# An antibody Fv against a BlaI/MecI/CopY family regulator

## 1. The site and the starting design

An arginine in a loop of the target dominated the site. The starting antibody surrounded it with an acid, an amide and several apolar side chains. The target was a BlaI/MecI/CopY family transcriptional regulator from *Tessaracoccus* sp. OH4464_COT-324; relatives in this family are known as repressors of β-lactam resistance genes. Every structure and every binding effect below was computed, and none was measured.

Target sequence: MVRMAPRGELEQRVMELLWAAQQPRTVAELHAELLAQRSLAYTTVMTVLDRLAKKGMASRRLVNRAWRYEPAEPQHIVVAREMHQHLVGLAPEMRDKVLARFQQLLDG

Starting design, heavy chain (HC) and light chain (LC): VH: QVQLQESGPGLVAPSQSLSITCTVSGFSLTDYIVNWVRQPPGKGLEWLGMIDNEGNPDYNSALKSRLSISKDNSKSQVFLKMNSLHTDDTARYYCAREMDRVIDYWGQGTTLTVSS VL: DIVLTQSPASLSASVGETVTITCRASGNVGMYLAWYQQKQGKSPQLLVYYYQYLADGVPSRFSGSGSGTQYSLKINSLQPDDFGSYYCQHIDADTVTFGGGTKLEIK

A model of the two together, with the target as the first chain:
């Protein structure tokens, strides 16, 4: 599996939209952006955002009677933590080899 | 199971004050706005005001001078106070929960009669 | 402040008929329009939110539509349980506004 657990595909897409946003987003704004890509219910987006907030992946505050969501942490912090989880348990020498190979993949 | 339940005095004399308590369960007052709405007998719905998740109230401008809304998060209670009652204030009073500009759950309401 | 004008004020219809109730706003309300059903002696219940989405448990014979200042609630194939009063409602940052209501009676 190439997706990061425990987030599902929609949760990941929502986090990507929040990280790309230049300001906090409402459920309505995110629903509109997602509708450009696929059909989905507003209540599905609302449930995903509530779940992300309860997991600590997003934070929210009430402004003008609507919840506004933003990432709890910058994308690079979250991604680096998730990458680190794949390295837990490796011997130091194997970890170094994996990181060197990863850099080669980035350089192309 | 989200529930809201209003309790109040039932009958009050003109010029006196009203105190109604809305007790909620199944959700936290720190996450939702609670609105107050009234309905005179045989008539439509009139918004009175609200209190937000942080405890900041806002009011119908026509009634603002007579209204006070407050809450106690630890008791799961929202309070409506209205001063200088008139017979025109006779109505059923509701509290109702709001999320993202949607009022989704209403209490059963409590009737206030203002009569001398 | 936004004013919501509902029409008709009352309507008589038979079981099985299709009816449409309209709500006209004095200014643009965008998506923030809802519909409520209120049966005699009961609290209002949410039917439609953000003008087009059905609340949980609402039958698909109900539908909401509209844009800008004109909104409609359509009830296909009326059932006995559908008779009562219907209200449109708008929320902006500062206020909540209700329409005057439409009473739907059995013919």

The arginine was target Arg65. It formed a salt bridge with HC Glu98 and a hydrogen bond with HC Asn35, and it packed against HC Ile33, HC Met50, HC Arg101 and LC Ile91. Beside it, target Trp67 met HC Asp31, Asn53, Met99 and Asp100. Target Tyr42, on a helix, faced LC Tyr49 and LC Tyr50. Each candidate below was compared with the best design up to that point, called the parent.

## 2. Candidate 1: HC Met99Ile and HC Asp100Asn

Both substitutions lay in CDR-H3. Met99 packed on target Trp67. Asp100 packed on Val27 and Trp67, and its side chain hydrogen-bonded to the Trp67 backbone.

In the model, the pair rendered the binder stickier toward the target, and it became the new parent. Ile99 only grazed Met46 and Trp67, while Asn100 kept the hydrogen bond to the Trp67 backbone. One plausible reason is that the neutral amide preserved this polar contact without burying a charge.

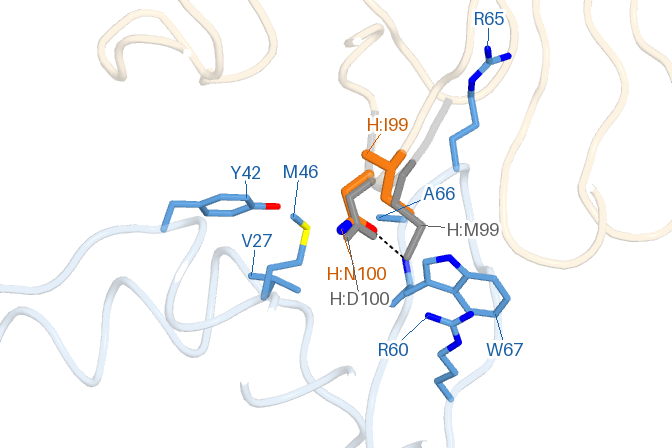
Close-up of HC Asp100Asn and HC Met99Ile near target Tyr42, Met46 and Trp67, with the old side chains gray, the new ones orange and the target's residues blue. Each close-up shows one of several predicted models, with close polar atoms joined by dashes; the discussion ignores those that don't recur across predictions.

## 3. Candidate 2: LC Asp94Tyr and LC Val96Ala

These CDR-L3 positions sat at the edge of the site, where Asp94 and Val96 each made only marginal contact with target Arg65.

Together, the substitutions pushed predicted binding sharply downward, and the parent was retained. The model gave no reliable placement for either new side chain. The loss of an acid near Arg65 may have contributed, though the two changes were not separated.

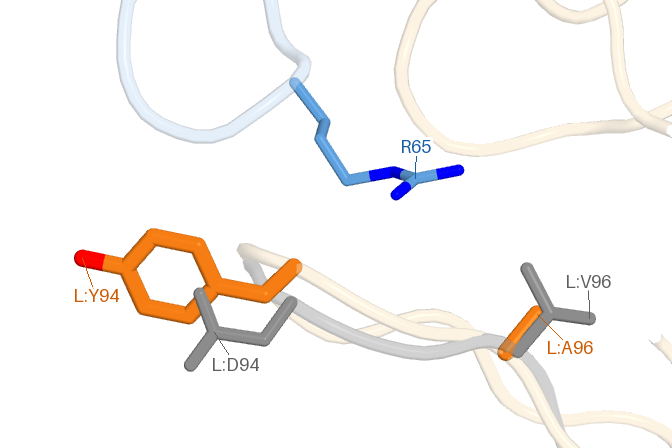
Close-up of LC Asp94Tyr and LC Val96Ala beside target Arg65, with the variant laid onto the earlier design's pose.

## 4. Candidate 3: HC Ile33Arg, HC Ile99Val and HC Arg101Leu

Ile33 in CDR-H1 packed on target Leu62 and Arg65, and Ile99 lightly touched Met46 and Trp67. Arg101 hydrogen-bonded to the Asn64 backbone, shared a backbone-to-backbone hydrogen bond with Arg65 and packed on Arg65.

As a set, these substitutions seemed to hurt predicted binding badly, and the parent stood. None of the three could be placed with confidence. Arg33 would have brought a positive charge toward Arg65, a likely source of repulsion.

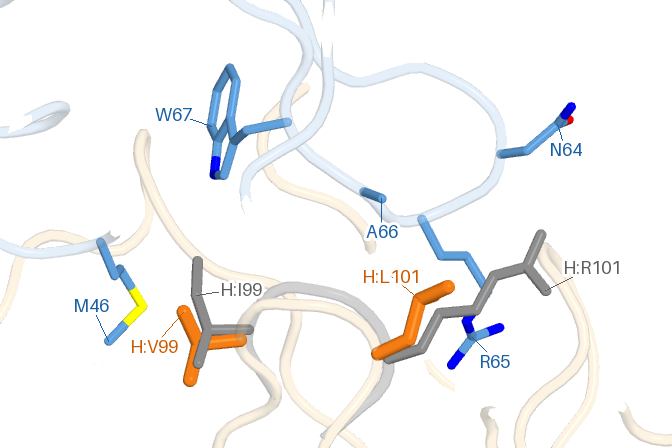
Close-up of HC Arg101Leu and HC Ile99Val near target Met46, Asn64, Arg65 and Trp67, with the variant laid onto the earlier design's pose.

## 5. Candidate 4: HC Asn100Gln and LC Gly30Asp

The side chain of Asn100 hydrogen-bonded to the backbone of target Trp67. Gly30, in CDR-L1, had no steady contact with the target.

Introducing the two substitutions greatly lowered the binder's predicted affinity, so neither was carried forward. The modelled positions of both new residues were unreliable. Glutamine has the same amide as asparagine on a longer side chain, and the extra length may have fitted poorly.

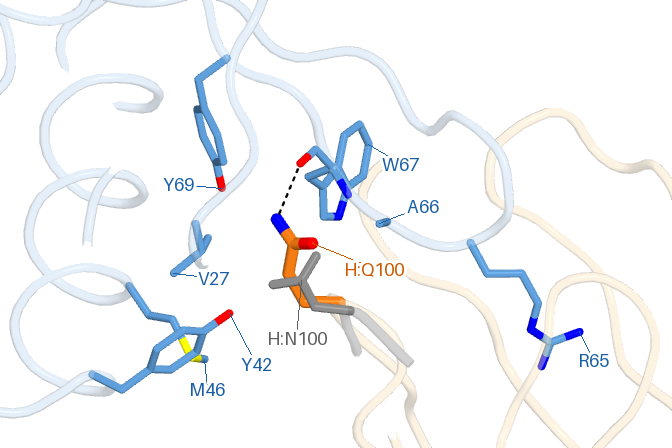
Close-up of HC Asn100Gln near target Val27, Tyr42, Met46 and Trp67.

## 6. Candidate 5: HC Asp31Glu and LC Ile91Leu

In this parent, Asp31 formed a salt bridge with target Arg60, and its backbone hydrogen-bonded to Trp67. Ile91, in CDR-L3, packed on Arg65.

The double variant's predicted affinity for the target decreased, and the parent was kept. Glu31 retained the salt bridge but lost the backbone hydrogen bond to Trp67, while Leu91 still packed on Arg65. The longer acid may have disturbed the local backbone.

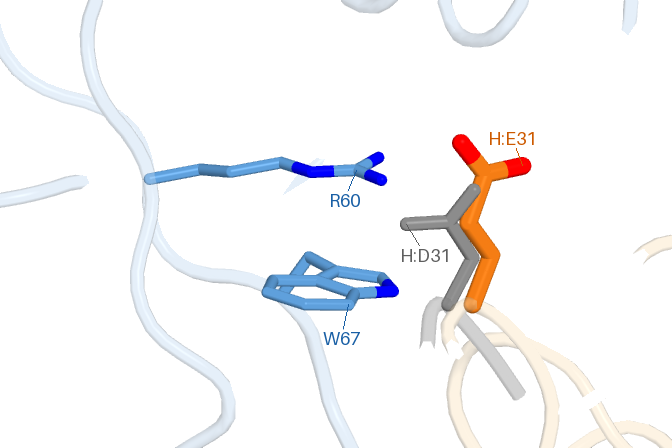
Close-up of HC Asp31Glu beside target Arg60 and Trp67.

## 7. Candidate 6: HC Ile33Leu and LC Tyr53Leu

Ile33 packed on target Leu62 and Arg65. Tyr53, in CDR-L2, packed on target His31.

In the model, this pair rendered the binder stickier toward the target, and both substitutions entered the parent. Leu33 kept its packing on Arg65 but not on Leu62. Leu53 packed on Tyr42 instead of His31, and the unchanged LC Tyr50 gained packing on Ala28. The added apolar contact around Tyr42 may have helped.

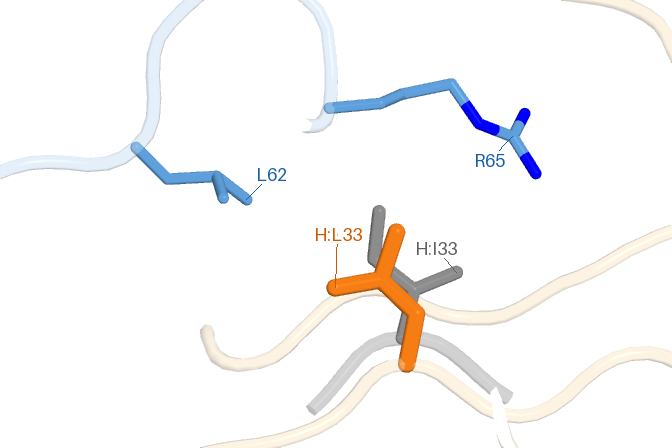
Close-up of HC Ile33Leu beside target Leu62 and Arg65.

## 8. Candidate 7: HC Asn53Asp, HC Val102Ile and LC Val96Thr

Asn53, in CDR-H2, packed on target Trp67. Val102, in CDR-H3, had no steady contact, and LC Val96 only brushed Arg65.

The three substitutions together pushed predicted binding upward and were all adopted in the parent. Asp53 still packed on Trp67, Ile102 now packed on Tyr42, and Thr96 hydrogen-bonded to Arg65. Elsewhere, HC Leu33 packed on Leu62, and the backbones of LC Asp92 and LC Thr95 hydrogen-bonded to Arg65. The larger Ile102 and the hydroxyl of Thr96 plausibly contributed, but their shares could not be separated.

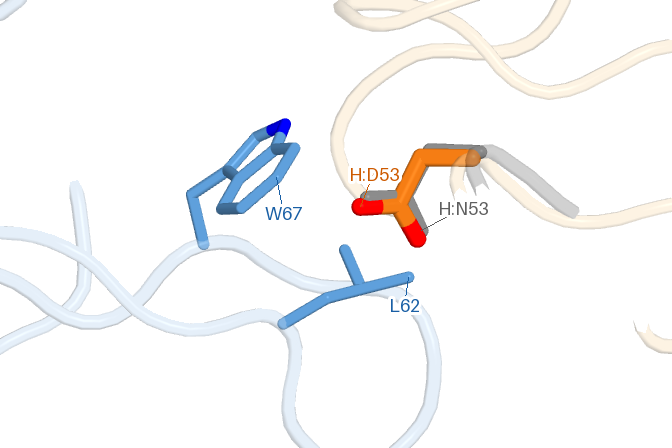
Close-up of HC Asn53Asp beside target Leu62 and Trp67.

## 9. Candidate 8: HC Asp31Arg and LC Tyr49Phe

Asp31 held its salt bridge with target Arg60 and its backbone hydrogen bond to Trp67. LC Tyr49, a framework residue, packed on Tyr42.

The combination seemed not to matter for predicted binding, and the parent was left unchanged. Arg31 paired with target Asp50 and packed on Arg60 despite their like charges, keeping the backbone bond to Trp67. Phe49 still packed on Tyr42. HC Asp53 gained packing on Leu62, while HC Arg101 lost its packing on Asn64. The new salt bridge may have offset the lost one.

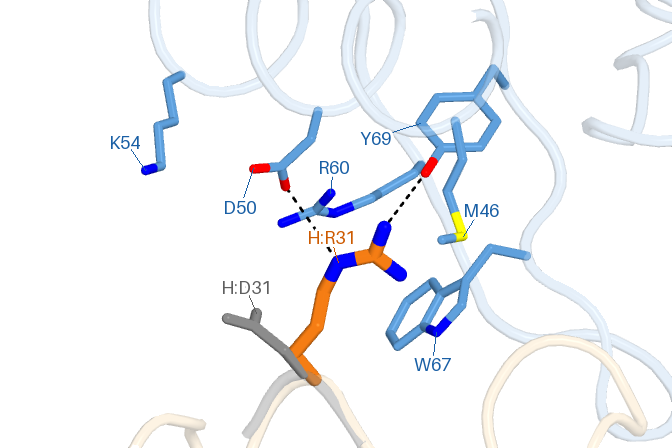
Close-up of HC Asp31Arg near target Asp50, Arg60 and Trp67.

## 10. Candidate 9: HC Asn35Gln and LC Ile91Gln

Asn35, in CDR-H1, hydrogen-bonded to target Arg65, and Ile91 packed on the same residue.

Introducing both glutamines greatly lowered the binder's predicted affinity, and the parent remained in place. Gln35 made only slight contact with Arg65. Gln91 still packed there, but the backbone hydrogen bond from LC Thr95 to Arg65 disappeared. The longer side chain at HC 35 may not have suited the space that asparagine filled.

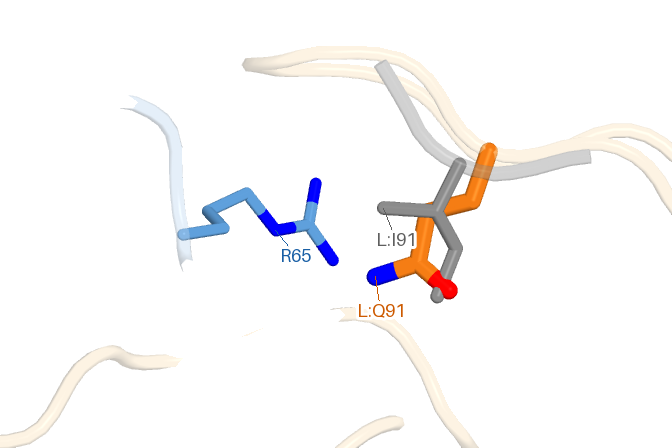
Close-up of LC Ile91Gln beside target Arg65.

## 11. Candidate 10: HC Ile99Asp and HC Asn100Glu

In this parent, Ile99 packed on target Met46. The Asn100 side chain hydrogen-bonded to Tyr42 and to the Trp67 backbone.

The double variant's predicted affinity decreased heavily, and the parent was retained. Neither acid settled into a dependable modelled position. A charged Asp99 would be expected to suit the apolar side chain of Met46 poorly.

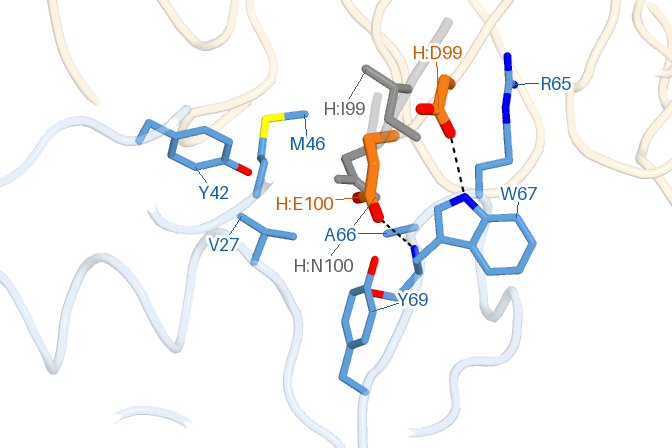
Close-up of HC Asn100Glu and HC Ile99Asp near target Tyr42, Met46 and Trp67.

## 12. Candidate 11: LC Tyr50Glu and LC Asp92Ile

Tyr50, in CDR-L2, packed on target Ala28 and Tyr42 and hydrogen-bonded to Tyr42. Asp92 contributed a backbone hydrogen bond to Arg65.

In the model, these substitutions rendered the binder far less sticky toward the target, and they were dropped. Glu50 made only faint contact with Ala28 and Tyr42, and Ile92 made none that was steady. LC Ala93 lost its packing on Asn64, and LC Thr95 its backbone hydrogen bond to Arg65. Losing the aromatic ring at LC 50 probably weakened the contact with Tyr42.

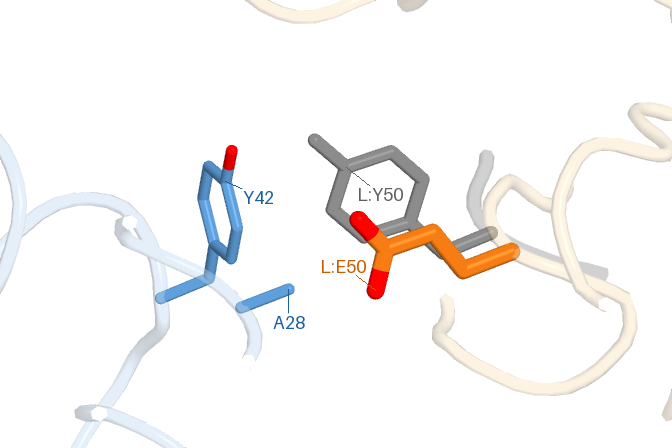
Close-up of LC Tyr50Glu beside target Ala28 and Tyr42.

## 13. Candidate 12: HC Asp53Asn and HC Asn100Asp

These substitutions restored the starting residues at both positions. Asp53 packed on target Trp67, and Asn100 hydrogen-bonded to Tyr42 and to the Trp67 backbone.

The pair pushed predicted binding sharply downward, leaving the parent unchanged. All of those contacts survived, so they did not explain the size of the drop. One new feature was a like-charge approach between HC Asp31 and target Asp50, which may have been unfavorable.

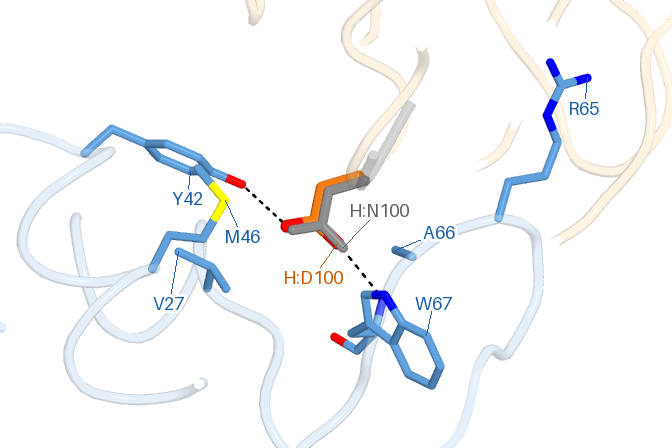
Close-up of HC Asn100Asp near target Tyr42, Met46 and Trp67.

## 14. Candidate 13: HC Thr30Asn and LC Thr95Asp

Thr30, in CDR-H1, lay at the margin of target Arg60 and Trp67. LC Thr95 formed a backbone hydrogen bond to Arg65.

The two substitutions seemed not to matter for predicted binding, and the parent was kept. Asn30 made the same marginal contacts. Asp95 lost the backbone hydrogen bond and only skimmed Arg65, although its negative charge near the arginine may have compensated.

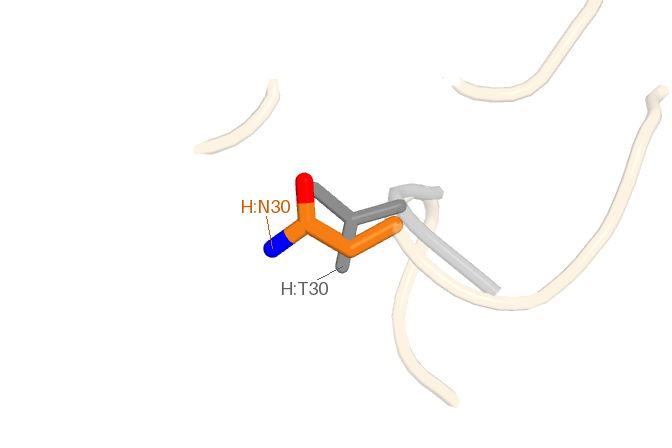
Close-up of HC Thr30Asn, with no target residue close enough to be drawn.

## 15. Candidate 14: HC Asn100Val, LC Tyr49Leu and LC Ile91Glu

Asn100 held its hydrogen bonds to target Tyr42 and the Trp67 backbone. LC Tyr49 packed on Tyr42, and LC Ile91 on Arg65.

Introducing all three greatly lowered the binder's predicted affinity, and none was adopted. The new side chains had no trustworthy placement. Valine's side chain cannot hydrogen-bond, so the loss of both Asn100 contacts is a likely part of the cause.

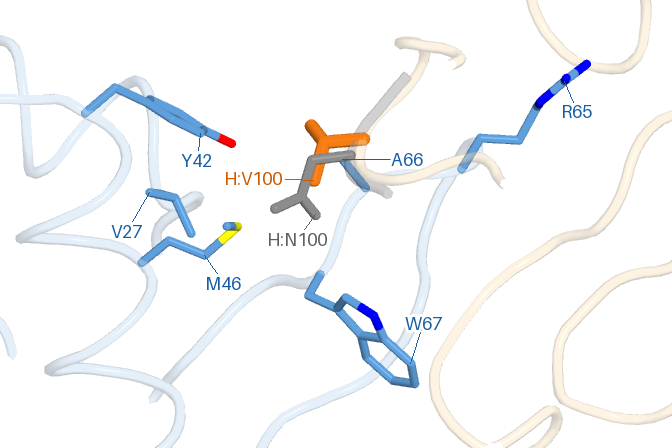
Close-up of HC Asn100Val near target Tyr42, Met46 and Trp67, with the variant laid onto the earlier design's pose.

## 16. Candidate 15: HC Asp31Leu, HC Glu98Ser and LC Ala93Asp

Asp31 formed a salt bridge with target Arg60 and a backbone hydrogen bond to Trp67. Glu98, in CDR-H3, formed a salt bridge with Arg65, and LC Ala93 packed on Asn64.

The triple variant's predicted affinity decreased by a large margin, so the parent stood. The model left all three replacements poorly defined. Serine carries no charge to pair with Arg65, which may account for part of the loss.

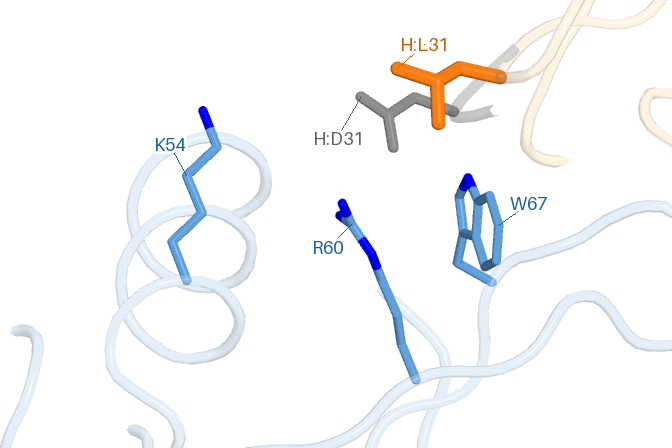
Close-up of HC Asp31Leu near target Lys54, Arg60 and Trp67.

## 17. Candidate 16: HC Leu33Glu and HC Arg101His

Leu33 packed on target Leu62 and Arg65. Arg101 hydrogen-bonded to the Asn64 backbone, packed on Asn64 and Arg65, and shared a backbone-to-backbone hydrogen bond with Arg65.

In the model, the pair rendered the binder far less sticky toward the target, and the parent was retained. No firm position emerged for either residue. Histidine is shorter than arginine and may not have reached the same contacts.

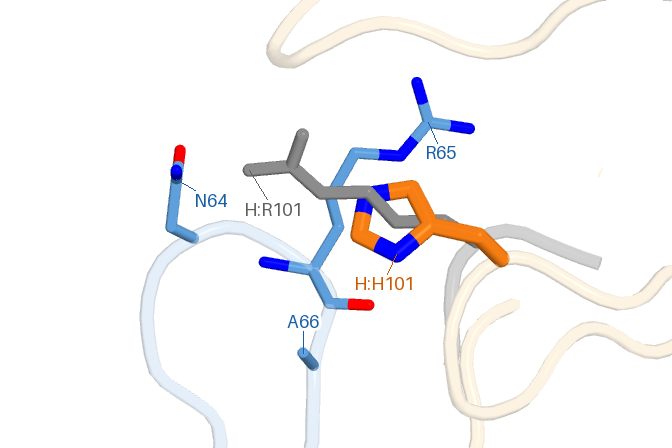
Close-up of HC Arg101His near target Asn64, Arg65 and Ala66.

## 18. Candidate 17: LC Tyr49His and LC Thr96Lys

Tyr49 packed on target Tyr42, and Thr96 hydrogen-bonded to Arg65.

Together, the substitutions pushed predicted binding steeply downward, and neither was carried forward. Both new side chains were modelled without confidence. Lys96 would have placed a positive charge near Arg65, where repulsion was likely.

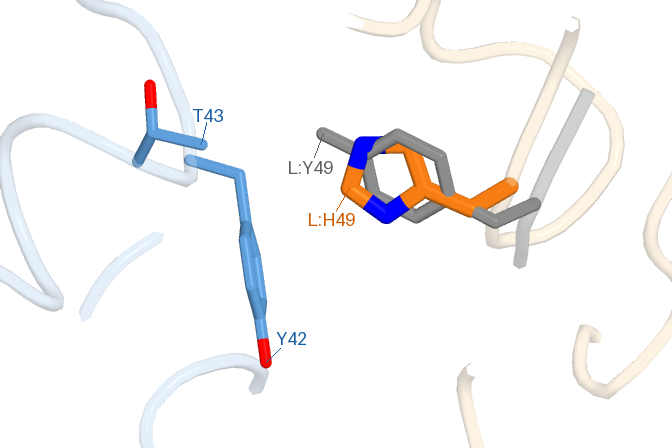
Close-up of LC Tyr49His beside target Tyr42 and Thr43.

## 19. Candidate 18: HC Glu98Tyr and LC Ile91Asp

Glu98 formed its salt bridge with target Arg65, and LC Ile91 packed on the same residue.

The pair seemed to hurt predicted binding, and the parent was unchanged. Tyr98 packed on Arg65, but Asp91 made no steady contact. HC Asp58 gained a salt bridge with Arg65, and HC Asn100 gained packing on Ala66. Against this, HC Leu33 lost its packing on Arg65, HC Asn35 its hydrogen bond to Arg65, and HC Arg101 its hydrogen bond to the Asn64 backbone. Replacing the acid at HC 98 probably unsettled the arrangement around Arg65.

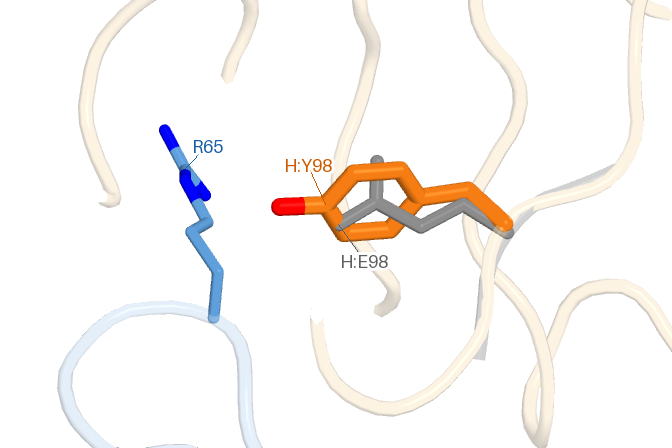
Close-up of HC Glu98Tyr beside target Arg65.

## 20. The resulting design

The parent adopted at candidate 7 remained the overall best, and it was predicted to bind far better than the starting design. It carried HC Ile33Leu, Asn53Asp, Met99Ile, Asp100Asn and Val102Ile, with LC Tyr53Leu and Val96Thr.

Final design, heavy and light chains: VH: QVQLQESGPGLVAPSQSLSITCTVSGFSLTDYLVNWVRQPPGKGLEWLGMIDDEGNPDYNSALKSRLSISKDNSKSQVFLKMNSLHTDDTARYYCAREINRIIDYWGQGTTLTVSS VL: DIVLTQSPASLSASVGETVTITCRASGNVGMYLAWYQQKQGKSPQLLVYYYQLLADGVPSRFSGSGSGTQYSLKINSLQPDDFGSYYCQHIDADTTTFGGGTKLEIK

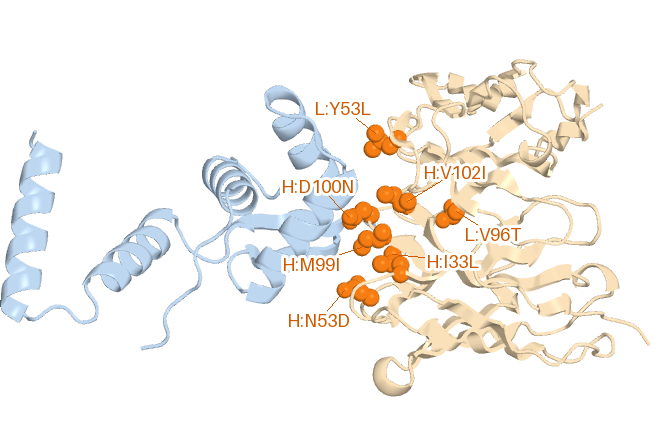
The whole final complex, with the target pale blue, the binder pale orange and the side chains that differ from the start shown as orange spheres.

## 21. What this target wants from a binder

The predictions favored a binder built around target Arg65. They favored an acid at HC 98, asparagine at HC 35, an apolar side chain at HC 33 and arginine at HC 101. At LC 91, isoleucine was kept over leucine, glutamine and both acids, and at LC 96 threonine was favored over lysine. Added positive charge near Arg65 appeared best avoided.

Around Trp67 and Tyr42, HC 100 favored asparagine, whose side chain could hydrogen-bond to both; aspartate, glutamine, glutamate and valine all appeared in weaker candidates. Isoleucine suited HC 99 and HC 102, tyrosine suited LC 50, and leucine suited LC 53. LC 49 seemed to want an aromatic ring, since phenylalanine was tolerated while leucine and histidine appeared only in poor candidates.

Some positions were more permissive. HC 31 accepted arginine as well as aspartate, and asparagine at HC 30 and aspartate at LC 95 carried no predicted cost as a pair. Every candidate combined substitutions, so these preferences remain provisional until each change is tested alone.